User: The target is a DUF1659 domain-containing protein from Phascolarctobacterium: MKGAENMTVSKNPTSLKLSMDVENGTNSLGAMQTKSTSVGSVRLDAEAAKCLAVTEAIGELMSHAVVNVYVTEKAELDKAE

The starting nanobody, numbered sequentially along its chain, is: QVQLVESGGGLVQAGGSLRLSCAASGFTDDPLGTWWYRQAPGKEREWVAAIFYEVEVTWYADSVKGRFTISRDNAKNTVYLQMNSLKPEDTAVYYCNVAVLERNGRLQRYWGQGTQVTVSA

The predicted pose of the binder on its target:
């Protein structure tokens, strides 16, 4: 009788953050170096294309080429249905 | 029928403050953000500050960090540039620029007519 009930665990996104790697010179061997740069918080429903466009625009303002773009999700785990 | 209306420019003594406004209307798609640029006589236009909407971030040129603040009133669709501790070197025509991301991935940019800021010694 005792056992799992109709319990589900939900994953509820609470924030998205945008970050990027930008070119940051070269090392002594001539290899390109990157620097991780935080961009900011993003609406949970933000379009990926707009996030990418924002990072590219910021790269132009910094005069650094954007190498990689990341979205990091923070989500709450909860007992809900 | 996109319109950008800048206001708030004027003459101010060094050390003073001005607040510029950029009121936007007529957009069918939500813009990506708003930039402020400035151009002094005989010089190239330069970027000053930017605010992005979906990505909630502001960015500033090094020459104005700590003195200028960009902000947005979403209810009025208006972006502000608060300029404090003004210097004669800040004398320029200030332009707002709004960009919309097109489906082809390009940015369509719209420019205001500019507002003059003059900072006397």
């Amino acid at each position: 009788m005792k056992g799992a009930e109709n319990m589900t665990v939900s994953k509820n996104p609470t924030s998205l953050k945008l970050s990027m790697d930008v070119e940051n010179g070269t090392n002594s061997l001539g290899a390109m170096q990157t620097k991780s740069t935080s961009v900011g918080s993003v609406r949970l429903d933000a379009e990926a294309a707009k996030c990418l466009a924002v990072t590219e625009a910021i790269g132009e303002l910094m005069s650094h080429a954007v190498v990689n773009v990341y979205v990091t999700e923070k989500a709450e785990l909860d007992k809900a249905e | 029928q996109v319109q950008l209306v800048e206001s708030g420019g004027g003459l101010v003594q060094a050390g003073g403050s001005l607040r510029l406004s950029c009121a936007a209307s007529g957009f069918t798609d939500d813009p990506l953000g708003t930039w402020w640029y400035r151009q002094a006589p005989g010089k190239e236009r330069e970027w000053v500050a930017a605010i992005f909407y979906e990505v909630e971030v502001t960015w500033y040129a090094d020459s104005v960090k700590g003195r200028f603040t960009i902000s947005r009133d979403n209810a009025k669709n208006t972006v502000y540039l608060q300029m404090n501790s003004l210097k004669p070197e800040d004398t320029a025509v200030y332009y707002c620029n709004v960009a919309v991301l097109e489906r082809n991935g390009r940015l369509q940019r719209y420019w205001g007519q500019g507002t003059q800021v003059t900072v006397s010694a």

Advisor: All structures and binding effects discussed here are computed, not measured.

User: Does E54A+V100R disrupt the binder's association with the target?

Advisor: No, association is predicted to improve, and this mutant becomes the parent. In CDR2, E54 forms a salt bridge with target K50 and packs against R43 and A46, but sits near the like-charged D45. Alanine keeps only the backbone hydrogen bond with R43. Meanwhile, binder D30 gains a salt bridge with R43 and a backbone hydrogen bond to K50. Relief of charge repulsion may help, though V100R in CDR3, with no steady contact before or after, could also contribute.

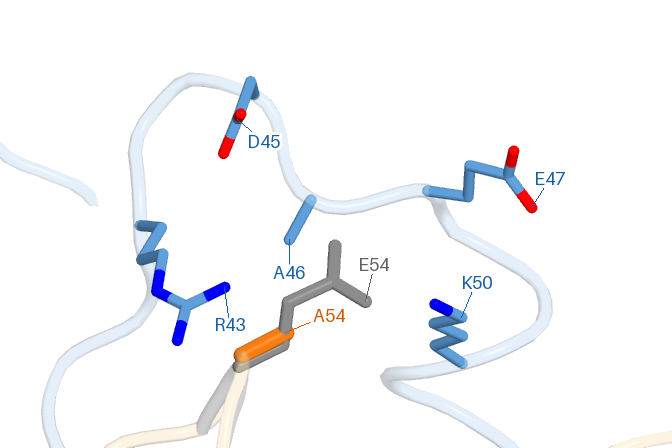
E54A beside target R43, D45, A46 and K50, with the old side chain gray, the new one orange and target residues blue. Only one of the repeated predictions is pictured each time, with dashes for its possible hydrogen bonds; only those that persist from model to model count as bonds in the text.

User: Is F52W+V55H worth pursuing for binding?

Advisor: No, it is predicted to bind far worse. In CDR2, F52 rests on target V54, A57 and I58, and V55 nestles among L18, V42, C51 and V54. The mutant sits differently: W52 moves toward A46, K50 and C51, H55 lies against R43 and A46, and the polar links from binder D30 and A54 vanish. This hydrophobic patch probably accommodates the extra bulk or polarity poorly.

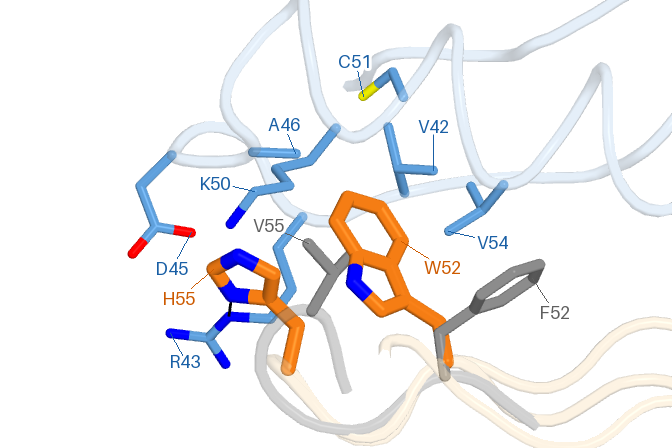
F52W+V55H near target R43, A46, K50, C51 and V54, with the old binder overlaid on the new pose.

User: Does A50G+Y53F cost us anything in binding?

Advisor: Yes, a large loss is predicted. Binder A50 only grazes target L61, and glycine loses that touch, while position 53 brushes R43 with either ring. Backbone hydrogen bonds from binder D30, A54 and E56 to target K50, R43 and S41 disappear. Glycine may loosen CDR2, but the two mutations aren't separated here.

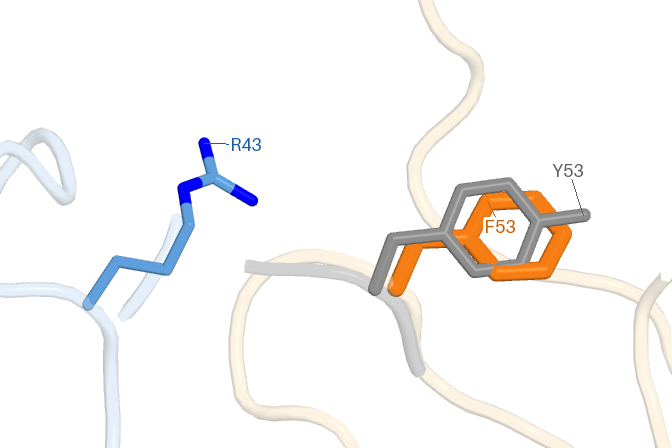
Y53F next to target R43.

User: What's the likely effect of Y53F+R106P?

Advisor: Likely a loss in binding. F53 gains a backbone hydrogen bond to target R43, which tyrosine only skims, and CDR3 position 106 has no steady contact either way. The contacts don't explain the loss.

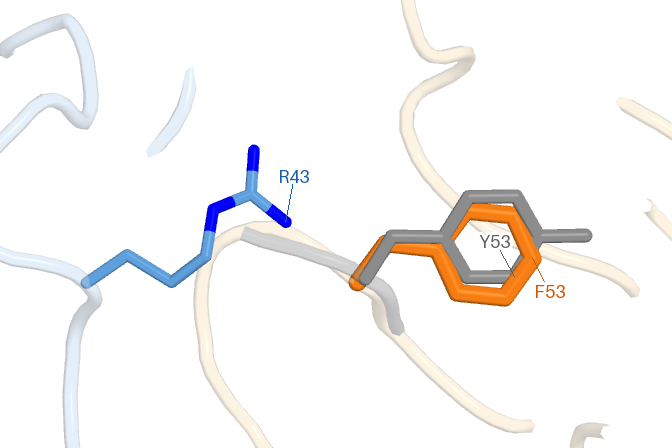
Y53F and target R43.

User: Would D30T+F52W be preferred over the parent for engaging the target?

Advisor: No, the parent is predicted to bind far better. The mutant has no reliable pose, so its contacts can't be read. Threonine removes the CDR1 charge that pairs with target R43, and tryptophan enlarges the ring lying on V54, A57 and I58. Either could be responsible.

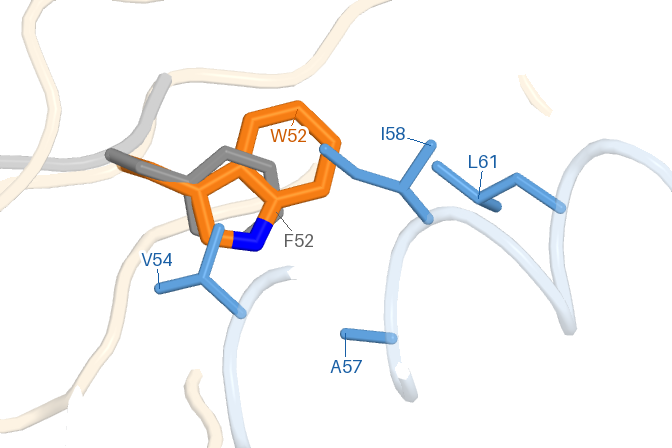
F52W with target V54, A57, I58 and L61.

User: Does V55L+W59L disrupt association?

Advisor: Yes, the prediction is weaker association. L55 still reaches target L18, V42 and V54 but loses C51. In CDR2, W59 covers target I58 and M62, whereas leucine reaches only I58. Binder D30 also loses its salt bridge, and binder V57 leaves target V39. Both new side chains are hydrophobic, so shape and coverage seem to matter too.

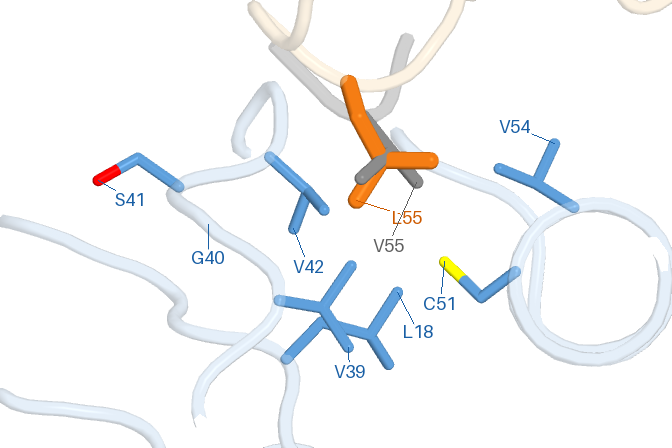
V55L among target L18, V42, C51 and V54.

User: Is D30V+L101K worth pursuing?

Advisor: No, its predicted binding is far worse. Valine gives up D30's links to target R43 and K50. In CDR3, L101 lies against A49, K50 and A53 of a target helix, while lysine only skims A53 and E56 there. Backbone bonds from CDR2 to target R43 and S41 go as well. Losing a charge pair and putting a charge on a nonpolar contact are both plausible causes.

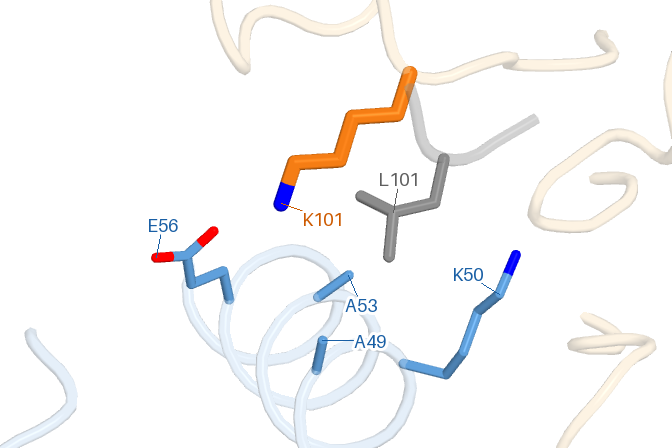
L101K near target A49, K50, A53 and E56.

User: Does F52I+V55T cost us any binding?

Advisor: Yes, the predicted loss is large, and no dependable pose emerges. Isoleucine removes the flat ring that covers target V54, A57 and I58. Threonine is about valine's size but brings a hydroxyl toward L18 and V42, where it may lack a partner.

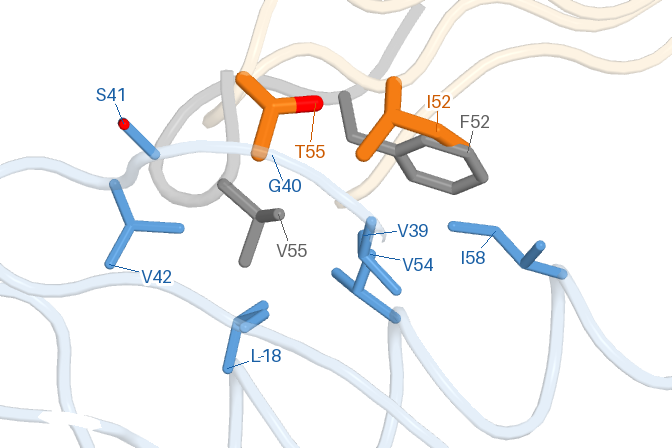
F52I+V55T with target L18, V42, V54 and I58.

User: What's the likely effect of F52L+Y53F?

Advisor: Likely a large loss in binding. L52 keeps target V54 and I58 but misses A57, and F53 still only brushes R43. The binder shifts, D30 loses its links to R43 and K50, and binder L32 leaves K50. The ring at 52 may be what seats the loop, although leucine isn't tested alone.

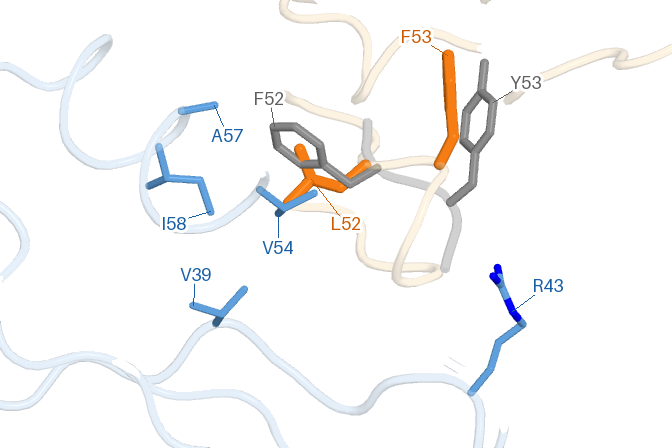
F52L+Y53F with target R43, V54, A57 and I58.

User: Would L32V+L101I be preferred over the parent?

Advisor: No, the parent is expected to bind better. L32 in CDR1 packs against target K50, A53 and V54, whereas the shorter valine only grazes the latter two. I101 keeps A49 and K50 but loses A53. Leucine's reach appears to suit this helix face better than side chains that branch close to the backbone.

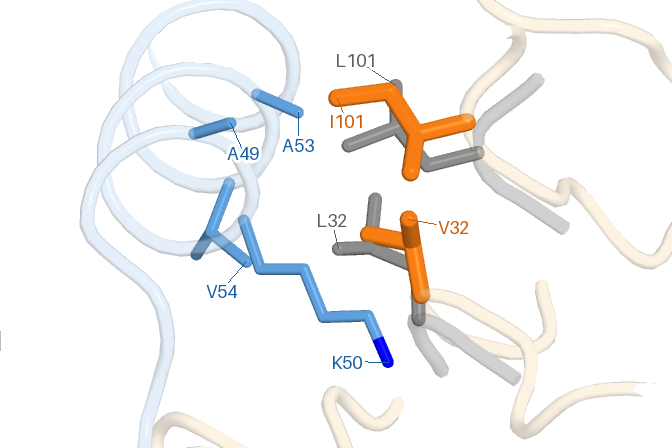
L32V+L101I against target A49, K50, A53 and V54.

User: Does R109H disrupt association?

Advisor: Yes, association is predicted to weaken. Neither side chain at this CDR3 position makes steady contact with the target, yet binder D30 loses its links to R43 and K50, and binder A54 its backbone bond with R43. The effect is presumably indirect, and the contacts don't show how it arises.

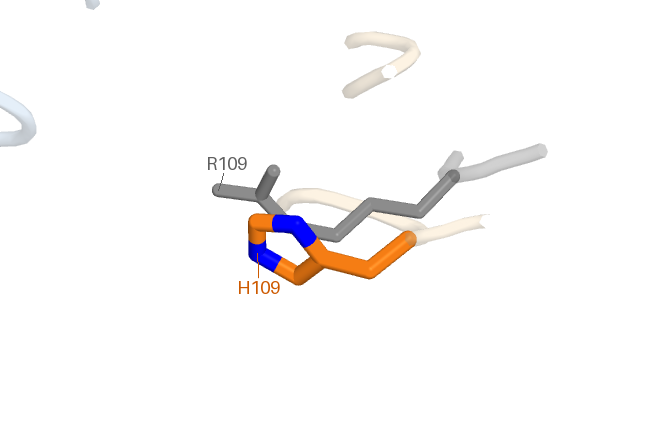
R109H, with no target residue close enough to draw.

User: Is Y53F+V55M worth pursuing?

Advisor: No, it is predicted to bind worse. M55 meets the same target residues as valine, L18, V42, C51 and V54, and F53 still skims R43. However, the polar links from binder D30 and A54 are lost. The longer methionine might nudge the loop out of place.

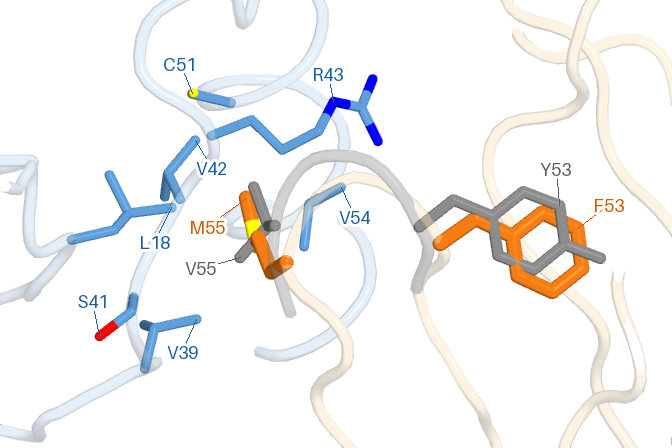
Y53F+V55M with target L18, V42, R43, C51 and V54.

User: Does D30E+Y53F cost us anything in binding?

Advisor: No, it gains predicted binding and becomes the parent. E30 keeps the salt bridge with target R43 and the backbone hydrogen bond to K50. F53 remains at the fringe of R43, and binder A54 now packs against target A46. Glutamate's extra length may let the charge pair form more comfortably. Y53F also appears in several weaker mutants, so its own contribution is unclear.

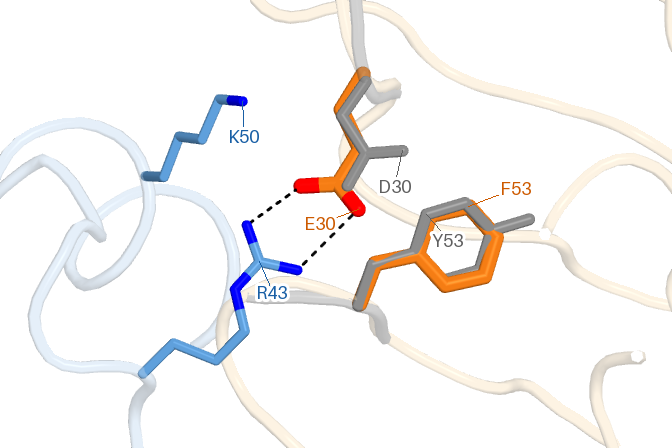
D30E+Y53F beside target R43 and K50.

User: What's the likely effect of V57S?

Advisor: Likely a gain in binding, so it joins the parent. Valine at this CDR2 position simply packs against V39, in a target strand. Serine keeps that contact and adds a hydrogen bond to V39's backbone, while binder W47 picks up target M62 and W59 picks up T37. The gain belongs to this one mutation, probably because a small hydroxyl can satisfy an available backbone group on the strand.

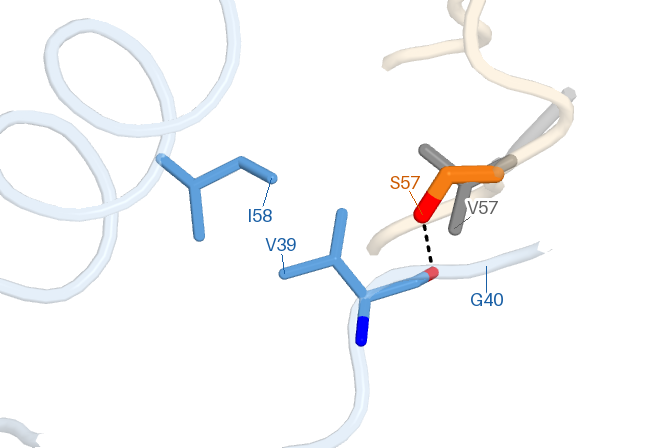
V57S near target V39, G40 and I58.

User: Would A99G+R106P be preferred over the parent?

Advisor: No, neither is predicted to bind appreciably better, so the parent stays. Both CDR3 positions lack steady target contact before and after, which is consistent with little change.

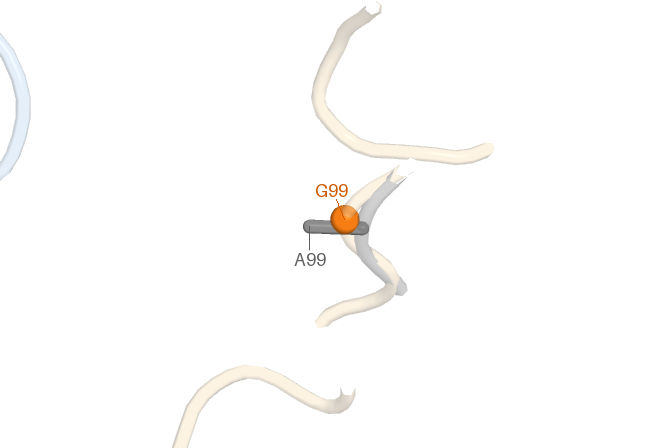
A99G, with no target residue near enough to show.

User: Does F52I+V55F disrupt association?

Advisor: Yes, severe disruption is predicted, with no trustworthy pose. The mutant removes the ring over target V54, A57 and I58 and introduces one where the compact V55 meets L18, C51 and V54. These neighboring sites apparently can't trade a large side chain for a small one.

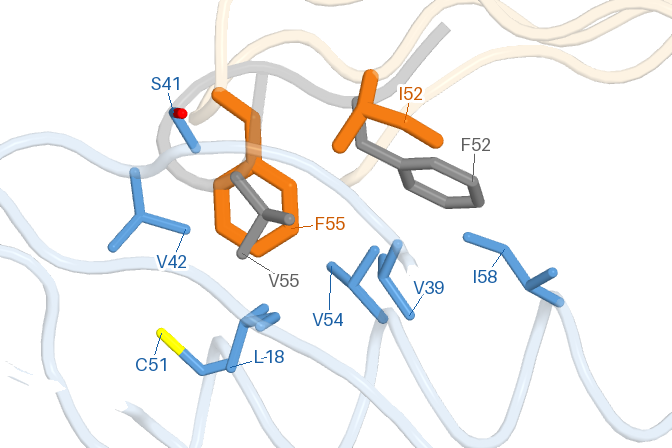
F52I+V55F with target L18, V42, C51, V54 and I58.

User: Which design comes out best overall?

Advisor: The one carrying D30E+Y53F+E54A+V57S+V100R. It has a confidently modelled interface and is predicted to bind far better than the start: QVQLVESGGGLVQAGGSLRLSCAASGFTDEPLGTWWYRQAPGKEREWVAAIFFAVESTWYADSVKGRFTISRDNAKNTVYLQMNSLKPEDTAVYYCNVARLERNGRLQRYWGQGTQVTVSA

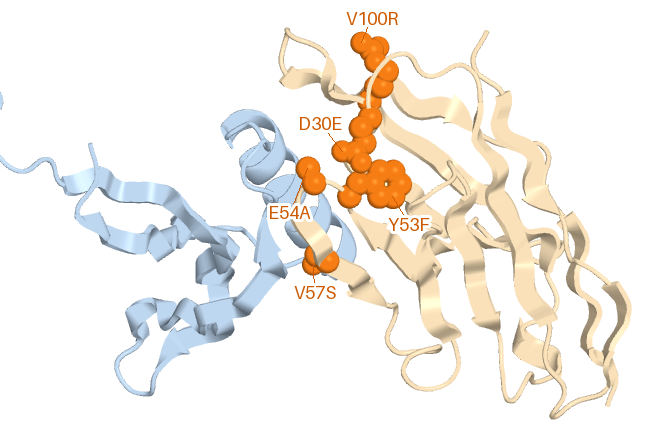
The whole final complex, with the target pale blue, the binder pale orange and side chains that differ from the start as orange spheres.

User: What does this target want from a binder?

Advisor: The predictions favor a closely fitted hydrophobic center with polar links around it. Binder F52 covers target V54, A57 and I58, and the compact V55 fits against L18, C51 and V54. Every mutant altering either fares worse, though each carries a second mutation. Leucines at binder 32 and 101 cover the helix around target K50 and A53, while W35, W47 and W59 extend the contact over L61, M62 and T37.

At the rim, the predictions favor an acid at binder 30 to pair with target R43, with glutamate in the best design. They also favor alanine at 54 near target D45, and serine at 57 to bond with the backbone of target V39. Backbone bonds from binder 54 and 56 to target R43 and S41 appear worth preserving.

They disfavor mutants that resize the side chains at binder 52 and 55, put polar groups at 55 or 101, trim 32 or 59, or remove the charge at 30. Even positions without target contact need care, since R109H alone lowers predicted binding.